The starting design is a 69-residue minibinder, a loop followed by two helices, set against an ECF-type RNA polymerase sigma factor from Bacteroides.

Target sequence: MTDIELWTRILKGDKVAFEELYHRYYSPLFGYALRLNFDEETIKDCLQDMFVKIYVSHSSLPTLSYVKSYLYRTLLNALLDSSKAARNRSLPLDEYVDIPIDDTGLMQIFETNDSDLKKVQLLKKGFQQLSSKQRNAIYFRFVQEFSWDELADMFEMSSHSCMNLVGRSVAKLRQIVLAGGQFH

Starting binder sequence: GDDDDPGMLTKKELKALEKAHKKVAKERLAKVDKKTKGKSPAERARLQTGAFLMALGIPIEQLPAILAQ

A model of the two together, with the target as the first chain:
């Protein structure tokens, strides 16, 4: 059952459709927020509040073209509002969020040799040279498998602009990786 | 034109990269999930994100060969 079909049923009070949407999205949303380095209790509270509102207030929810983008945006906004850094000033989605990487743990899991270790370090350096917007565009496109239309909705940009953003971000990353990551 | 921009992947290059990345990422994420049973959700999420990004590096290096097929 598609996200749109679930959402349409949820608007009509279908509790089975709500449970399916909850099970489909709770873990991916939790993982997204963890990768953005929010603490687990804050994430749990924000997710619980968001899903309770969907469940209780179903009759006042909007119709949606992009359910996935709505859920990720709603959670991110709630997390930013609850965080100490965000309480002083609201920041745009594409400029505030940073994506942490654990290269040491990756090396342990994949039992990498010296050549593979060098490649992981180059990738990490390459990502650190990207802007937060560029990192988020890659994350949503590749990790969360957002369509171009979902990404456009998420970033409030045209699909063409999102394709250009992702394309430039990957090209920059590729340039850094192929150059060997040497300092200048 | 946009297809000739030296600082941006073309639509065809990006599609080929995404296809190659998805295959590698699926394999690497399965290994992370297996090796991190019992780890905290925060630990697993950082490793999963890193595994996705590591899997991107392979097709980035191999892009000319992928396009030549």
């Amino acid at each position: 059952m598609t996200d749109i079909e679930l959402w349409t049923r949820i608007l009509k009070g279908d509790k089975v459709a709500f449970e399916e949407l909850y099970h489909r999205y709770y873990s991916p949303l939790f993982g997204y927020a963890l990768r953005l380095n929010f603490d687990e209790e804050t994430i749990k509270d924000c997710l619980q509040d968001m899903f309770v509102k969907i469940y209780v207030s179903h009759s006042s929810l909007p119709t949606l073209s992009y359910v996935k983008s709505y859920l990720y945006r709603t959670l991110l906004n709630a997390l930013l509002d609850s965080s100490k850094a965000a309480r002083n000033r609201s920041l745009p989605l594409d400029e505030y969020v940073d994506i942490p990487i654990d290269d040491t743990g990756l090396m342990q899991i994949f039992e990498t040799n010296d050549s593979d270790l060098k490649k992981v370090q180059l990738l990490k350096k390459g990502f650190q040279q990207l802007s937060s917007k560029q990192r988020n565009a890659i994350y949503f496109r590749f990790v969360q498998e957002f369509s171009w239309d979902e990404l456009a909705d998420m970033f409030e940009m045209s699909s063409h602009s999102c394709m250009n953003l992702v394309g430039r971000s990957v090209a920059k990353l590729r340039q850094i990786v192929l150059a060997g990551g040497q300092f200048h | 034109g946009d297809d000739d921009d030296p600082g941006m992947l073309t639509k065809k290059e990006l599609k080929a990269l995404e296809k190659a990345h998805k295959k590698v990422a699926k394999e690497r994420l399965a290994k992370v999930d297996k090796k991190t049973k019992g780890k905290s959700p925060a630990e697993r999420a950082r490793l999963q994100t890193g595994a996705f990004l590591m899997a991107l590096g392979i097709p980035i290096e191999q892009l000319p060969a992928i396009l030549a097929q």

The binder's loop lies along the target helix bearing G167 and A171. Its first helix runs past target F142 toward I109 and F110, and its second offers hydrophobic side chains to target L106, V120, V143 and L173. All structures and binding effects described here are computed, and none has been tested by experiment. Each mutant carries replacements in the binder and is compared with the template, the best design up to that point.

## Mutant 1: F52K + I60L

Binder F52 rests on target V143, while I60 touches target V170, L173 and R174. The mutant is predicted to improve binding and becomes the template. K52 stays against V143 and adds a hydrogen bond to its backbone. L60 leaves V170 but keeps the other contacts, including a backbone hydrogen bond to R174. Lysine may suit this site because its stem supplies nonpolar contact and its tip a polar bond, although the two replacements cannot be separated here.

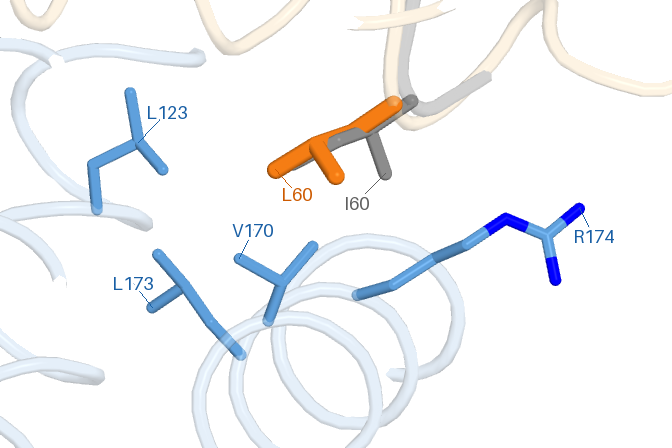
I60L beside target L123, V170, L173 and R174, with the old side chain gray, the new one orange and target residues blue. The close-ups each come from a single predicted structure, whose polar contacts are dashed; some don't hold up in repeat predictions, and the text doesn't count them.

## Mutant 2: H21F + A42K

Binder H21 leans on target F142, and A42 on target L34 and E40. The ranking is essentially unchanged, so the template stays. F21 reaches target E145 as well as F142, and K42 meets target F30 and forms a salt bridge with E40. Lost contacts, such as binder L17 with F142, may offset these gains.

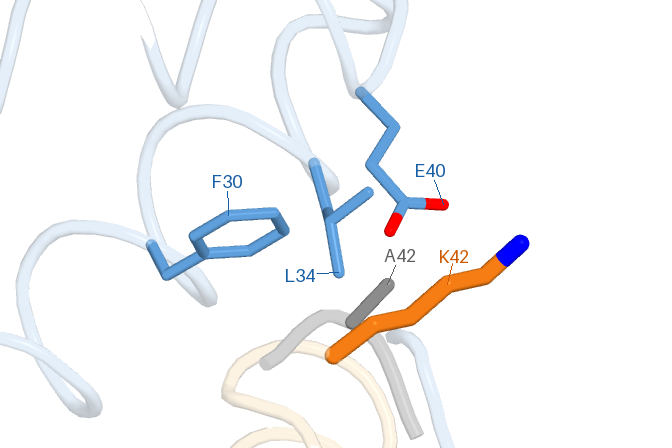
A42K with target F30, L34 and E40.

## Mutant 3: K11E + E61K

Both replacements reverse a charge. Binder K11 touches target M163, and E61 pairs with target K119 while touching L178. The mutant comes out level with the template and is not kept. E11 still meets M163, and K61 gives up the salt bridge to lie along target V177 and L178. Neither charge seems essential, unless their effects cancel.

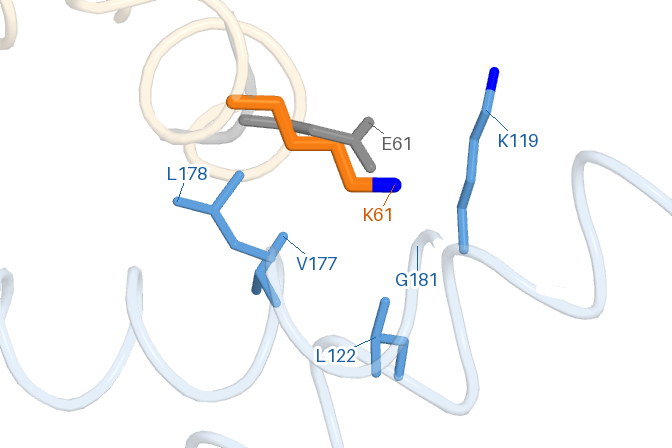
E61K with target K119, V177 and L178.

## Mutant 4: L17V + P64Y

Binder L17 contacts target F142 and V170, whereas P64 only grazes target R174. This pair ranks lower and is dropped. Y64 finds target L178, but the shorter V17 no longer reaches V170, and binder L60 loses its backbone bond to R174. The new aromatic contact probably fails to repay the looser fit nearby.

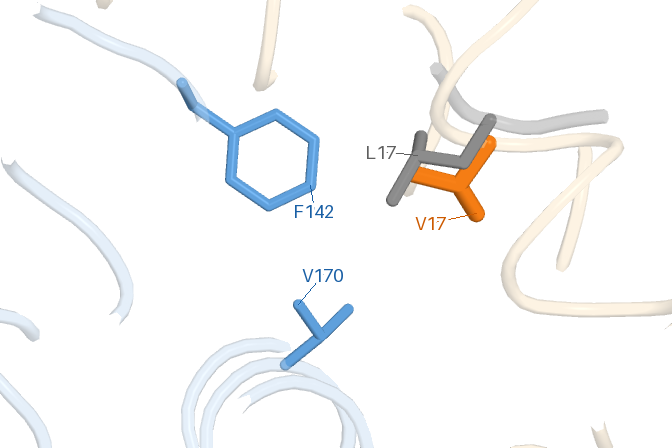
L17V with target F142 and V170.

## Mutant 5: H21F + A25S

Binder H21 sits against target F142, and A25, a helical turn away, has no steady partner. The mutant comes out ahead in the prediction and becomes the template. F21 spans target F142 and E145, S25 hydrogen-bonds to E145, and binder K31 gains a bond to the backbone of target I109. H21F brought no net gain in mutant 2, which suggests that the serine hydroxyl matters, alone or together with the ring.

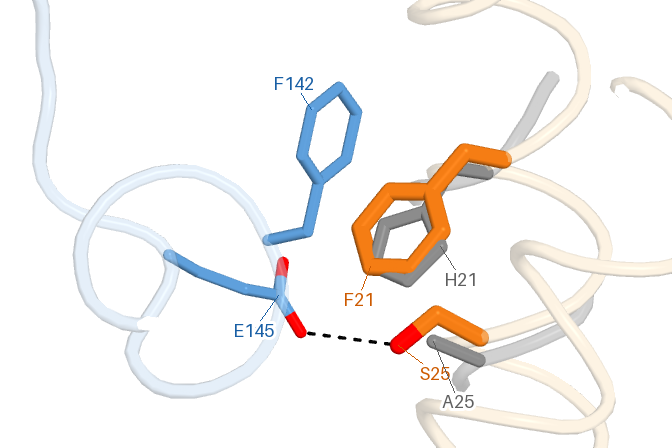
H21F + A25S with target F142 and E145.

## Mutant 6: K52F + L60I

These replacements restore the starting residues. Binder K52 now bonds to the backbone of target V143 and forms a salt bridge with E145, while L60 contacts target L173 and R174. The reversal is predicted to impair binding severely and is discarded. F52 touches target F127 and V143 but can make neither polar bond, and I60 trades L173 for V170. The missing lysine bonds are a plausible cause.

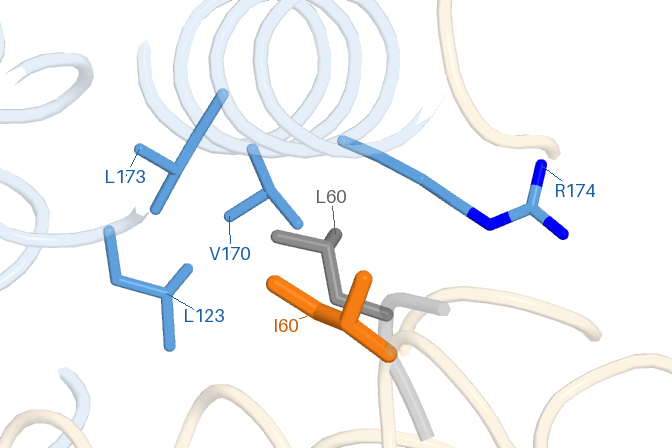
L60I with target L123, V170, L173 and R174.

## Mutant 7: R28M + G50D

Binder R28 lies on target F110, and G50 makes only faint contact with target I101 and L106. The result is a poorer predicted binder, leaving the template in place. M28 retains F110, and D50 forms a salt bridge with target R35, but the hydrogen bonds from binder S25 and K31 disappear. A carboxylate pressed against the nonpolar L106 may be costly, as may losing the arginine.

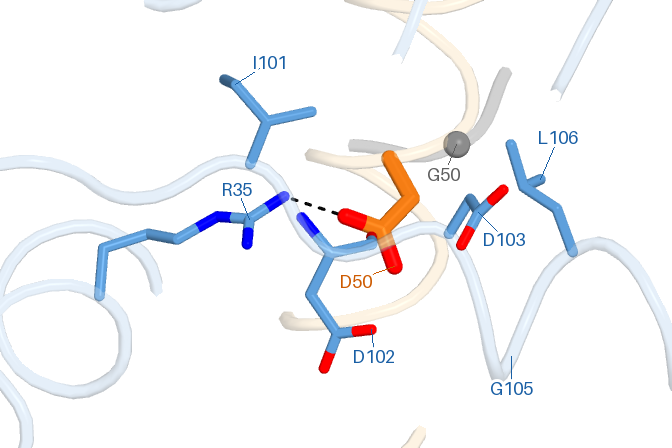
G50D with target R35, I101 and L106.

## Mutant 8: M54F + L60I

Binder M54 nestles among target F110, T112 and V120, and L60 meets target L173 and R174. Predicted binding is about the same, and neither replacement is kept. F54 contacts target D116 and V120, while I60 preserves the leucine's contacts. Isoleucine appears tolerable here, which points toward position 52 as the larger factor in mutants 1 and 6.

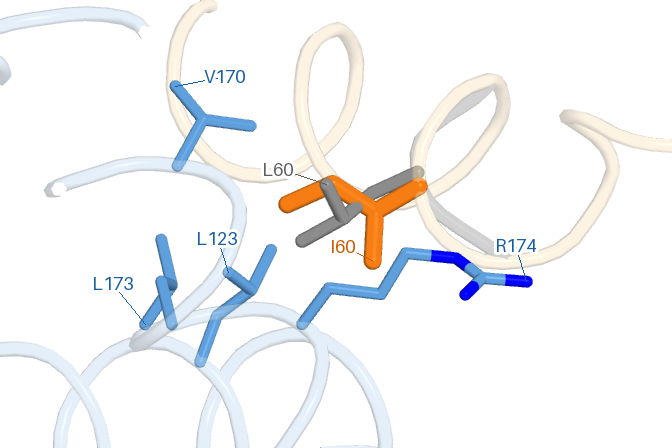
L60I with target L123, V170, L173 and R174.

## Mutant 9: F21H + K52F

Binder F21 touches target F142 and E145, and K52 bonds to target V143 and E145. Replacing both is expected to hurt, and the template is retained. F52 settles among target F127, I138, Y139, F142 and V143, yet H21, F52 and S25 all lack contact with E145. Broader hydrophobic contact apparently does not make up for that polar network.

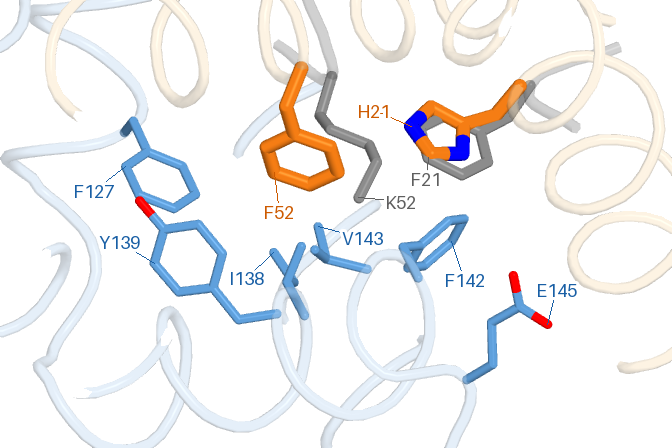
K52F + F21H with target F127, I138, Y139, F142, V143 and E145.

## Mutant 10: L47I + L60Q

Binder L47 fits against target D102, G105, L106 and I109, and L60 against target L173 and R174. The mutant falls behind in the prediction and is set aside. I47 keeps the same partners, but Q60 scarcely reaches R174, and binder L9 loses its backbone bond to target G167. The polar glutamine is the likelier cause, since it gives up a contact with L173 that suits an aliphatic side chain.

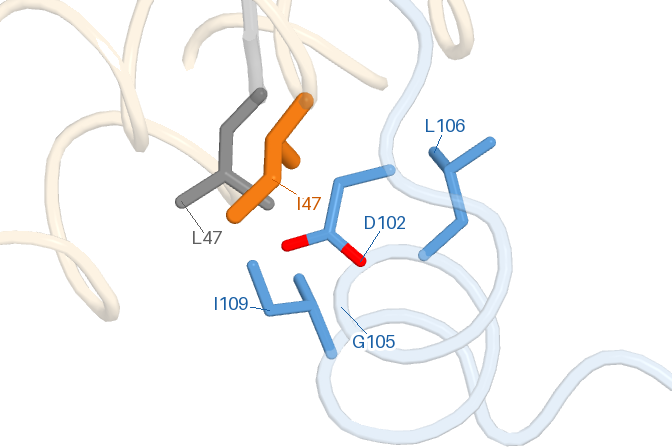
L47I with target D102, G105, L106 and I109.

## Mutant 11: L9M + L17N

Binder L9 touches target V170 and A171 and bonds backbone to backbone with G167, while L17 rests on target F142. This mutant ranks far lower and is not carried forward. M9 keeps the side-chain contacts but not the bond, N17 only brushes F142 and V170, and binder P6 leaves target A171 and Q175. Asparagine is probably a poor match for this nonpolar patch, and the loosened loop may add to the loss.

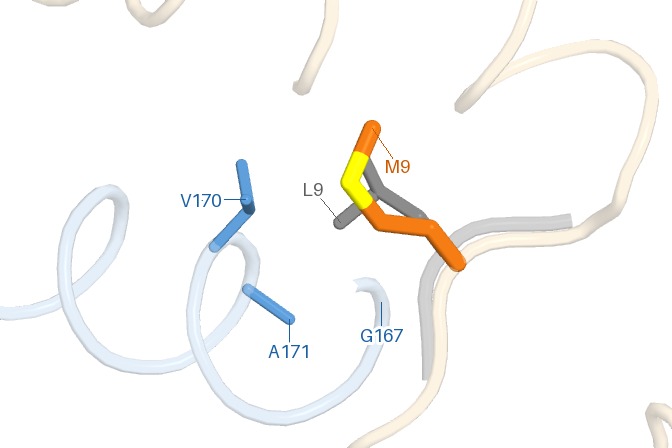
L9M with target G167, V170 and A171.

## Mutant 12: F21H + R28M

Binder F21 spans target F142 and E145, and R28 contacts target F110. The pair is predicted to impair binding, so the template stands. M28 stays on F110, but H21 touches only F142, and S25 again loses its bond to E145. Phenylalanine may help position that bond, although the bond also vanished in mutant 7, which shares R28M.

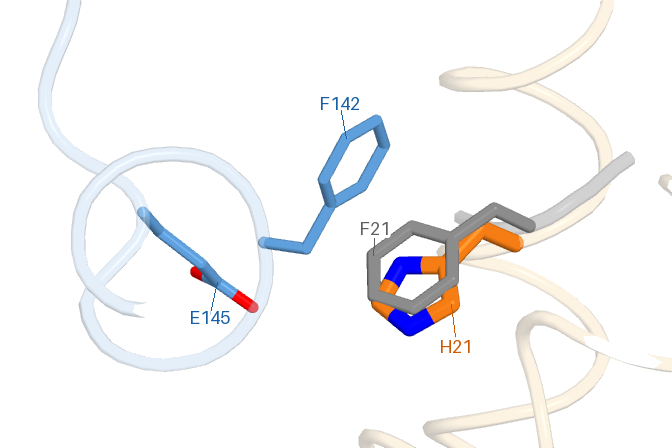
F21H with target F142 and E145.

## Mutant 13: A45M + K52D

Binder A45 touches target F30, and K52 engages target V143 and E145. The mutant is a much poorer predicted binder and is dropped. M45 reaches target S27, G31 and L34. D52 still touches V143 but makes neither of the lysine's bonds, and binder F21 and S25 also lose E145. Repulsion between the carboxylates is a likely reason, though the bulkier M45 may contribute.

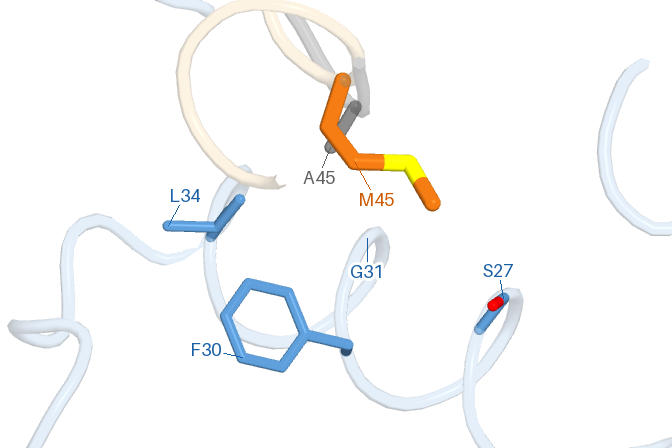
A45M with target S27, F30, G31 and L34.

## Mutant 14: R28H + L56Y

Binder R28 lies against target F110, and L56 against target F142. These replacements are expected to hurt greatly and are not adopted. H28 keeps F110, and Y56 extends to target L123, I138 and L173 besides F142. However, the bonds from binder K31 to target I109 and from L60 to R174 are lost. Tyrosine may crowd this hydrophobic pocket or bury an unpaired hydroxyl, but the histidine could share the blame.

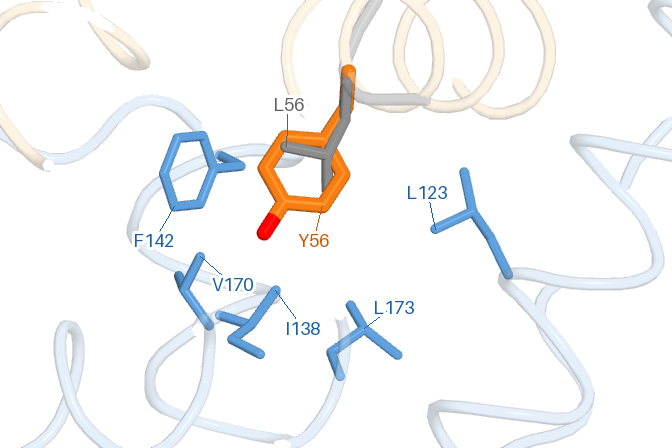
L56Y with target L123, I138, F142 and L173.

## Mutant 15: F21I + L47M

Binder F21 contacts target F142 and E145, and L47 occupies the site formed by target D102, G105, L106 and I109. The prediction puts this mutant far behind, and the template remains. I21 retains only F142, M47 hardly meets I109, and the binder shifts on the target, losing loop contacts at P6 and M8. Disturbing a site on each helix at once may be what moves it.

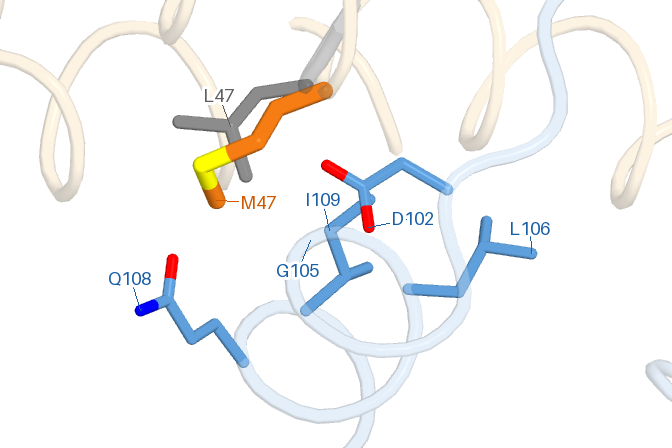
L47M with target D102, G105, L106 and I109.

## Mutant 16: L9F + E18V

Binder L9 bonds to target G167 and touches V170 and A171, while E18 forms a salt bridge with target R141 and touches F142. The mutant ranks about even with the template and is not kept. F9 preserves the backbone bond and reaches target R174, and V18 contacts R141 and F142 without the salt bridge. Added nonpolar contact may balance the lost charge pair, or both changes may matter little.

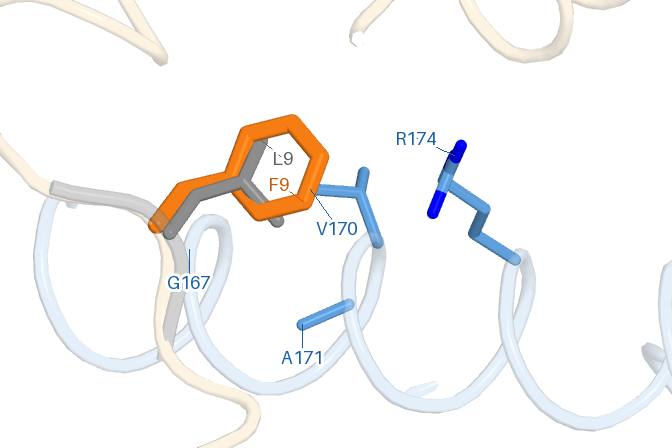
L9F with target G167, V170, A171 and R174.

## What the predictions favor

The best design overall is mutant 5, which differs from the start by H21F + A25S + F52K + I60L. It ranks far higher than the starting design, and its interface is modeled with confidence.

Final binder sequence: GDDDDPGMLTKKELKALEKAFKKVSKERLAKVDKKTKGKSPAERARLQTGAKLMALGIPLEQLPAILAQ

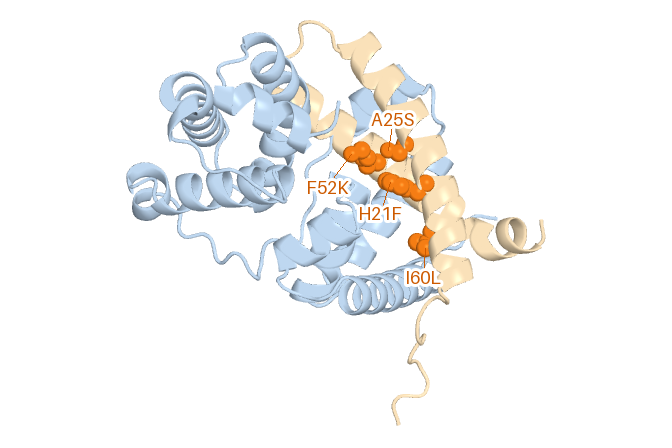
The final complex, with the target pale blue, the binder pale orange and side chains that differ from the start as orange spheres.

Because replacements came in pairs, preferences at single positions are inferences. The clearest centers on target F142, V143 and E145. Here the predictions favor lysine at binder position 52, bonding to the V143 backbone and the E145 carboxylate, supported by serine at 25 and phenylalanine at 21. Every mutant that replaces K52 ranks lower.

Around this polar center, the target appears to want aliphatic side chains of moderate size: leucine at binder 17 and 56 against target F142, leucine or isoleucine at 60 against target L173, and leucine at 47 against target L106 and I109. Leucine or phenylalanine at binder 9 preserves the backbone bond to target G167. Arginine at binder 28 is best retained, although its contacts do not explain why, while the charges at 11, 18 and 61 seem negotiable.

The predictions argue against acidic residues at binder 50 or 52, polar amides at 17 or 60, tyrosine at 56 and methionine at 47. Added bulk or a new salt bridge is not expected to help when it comes at the cost of existing hydrogen bonds.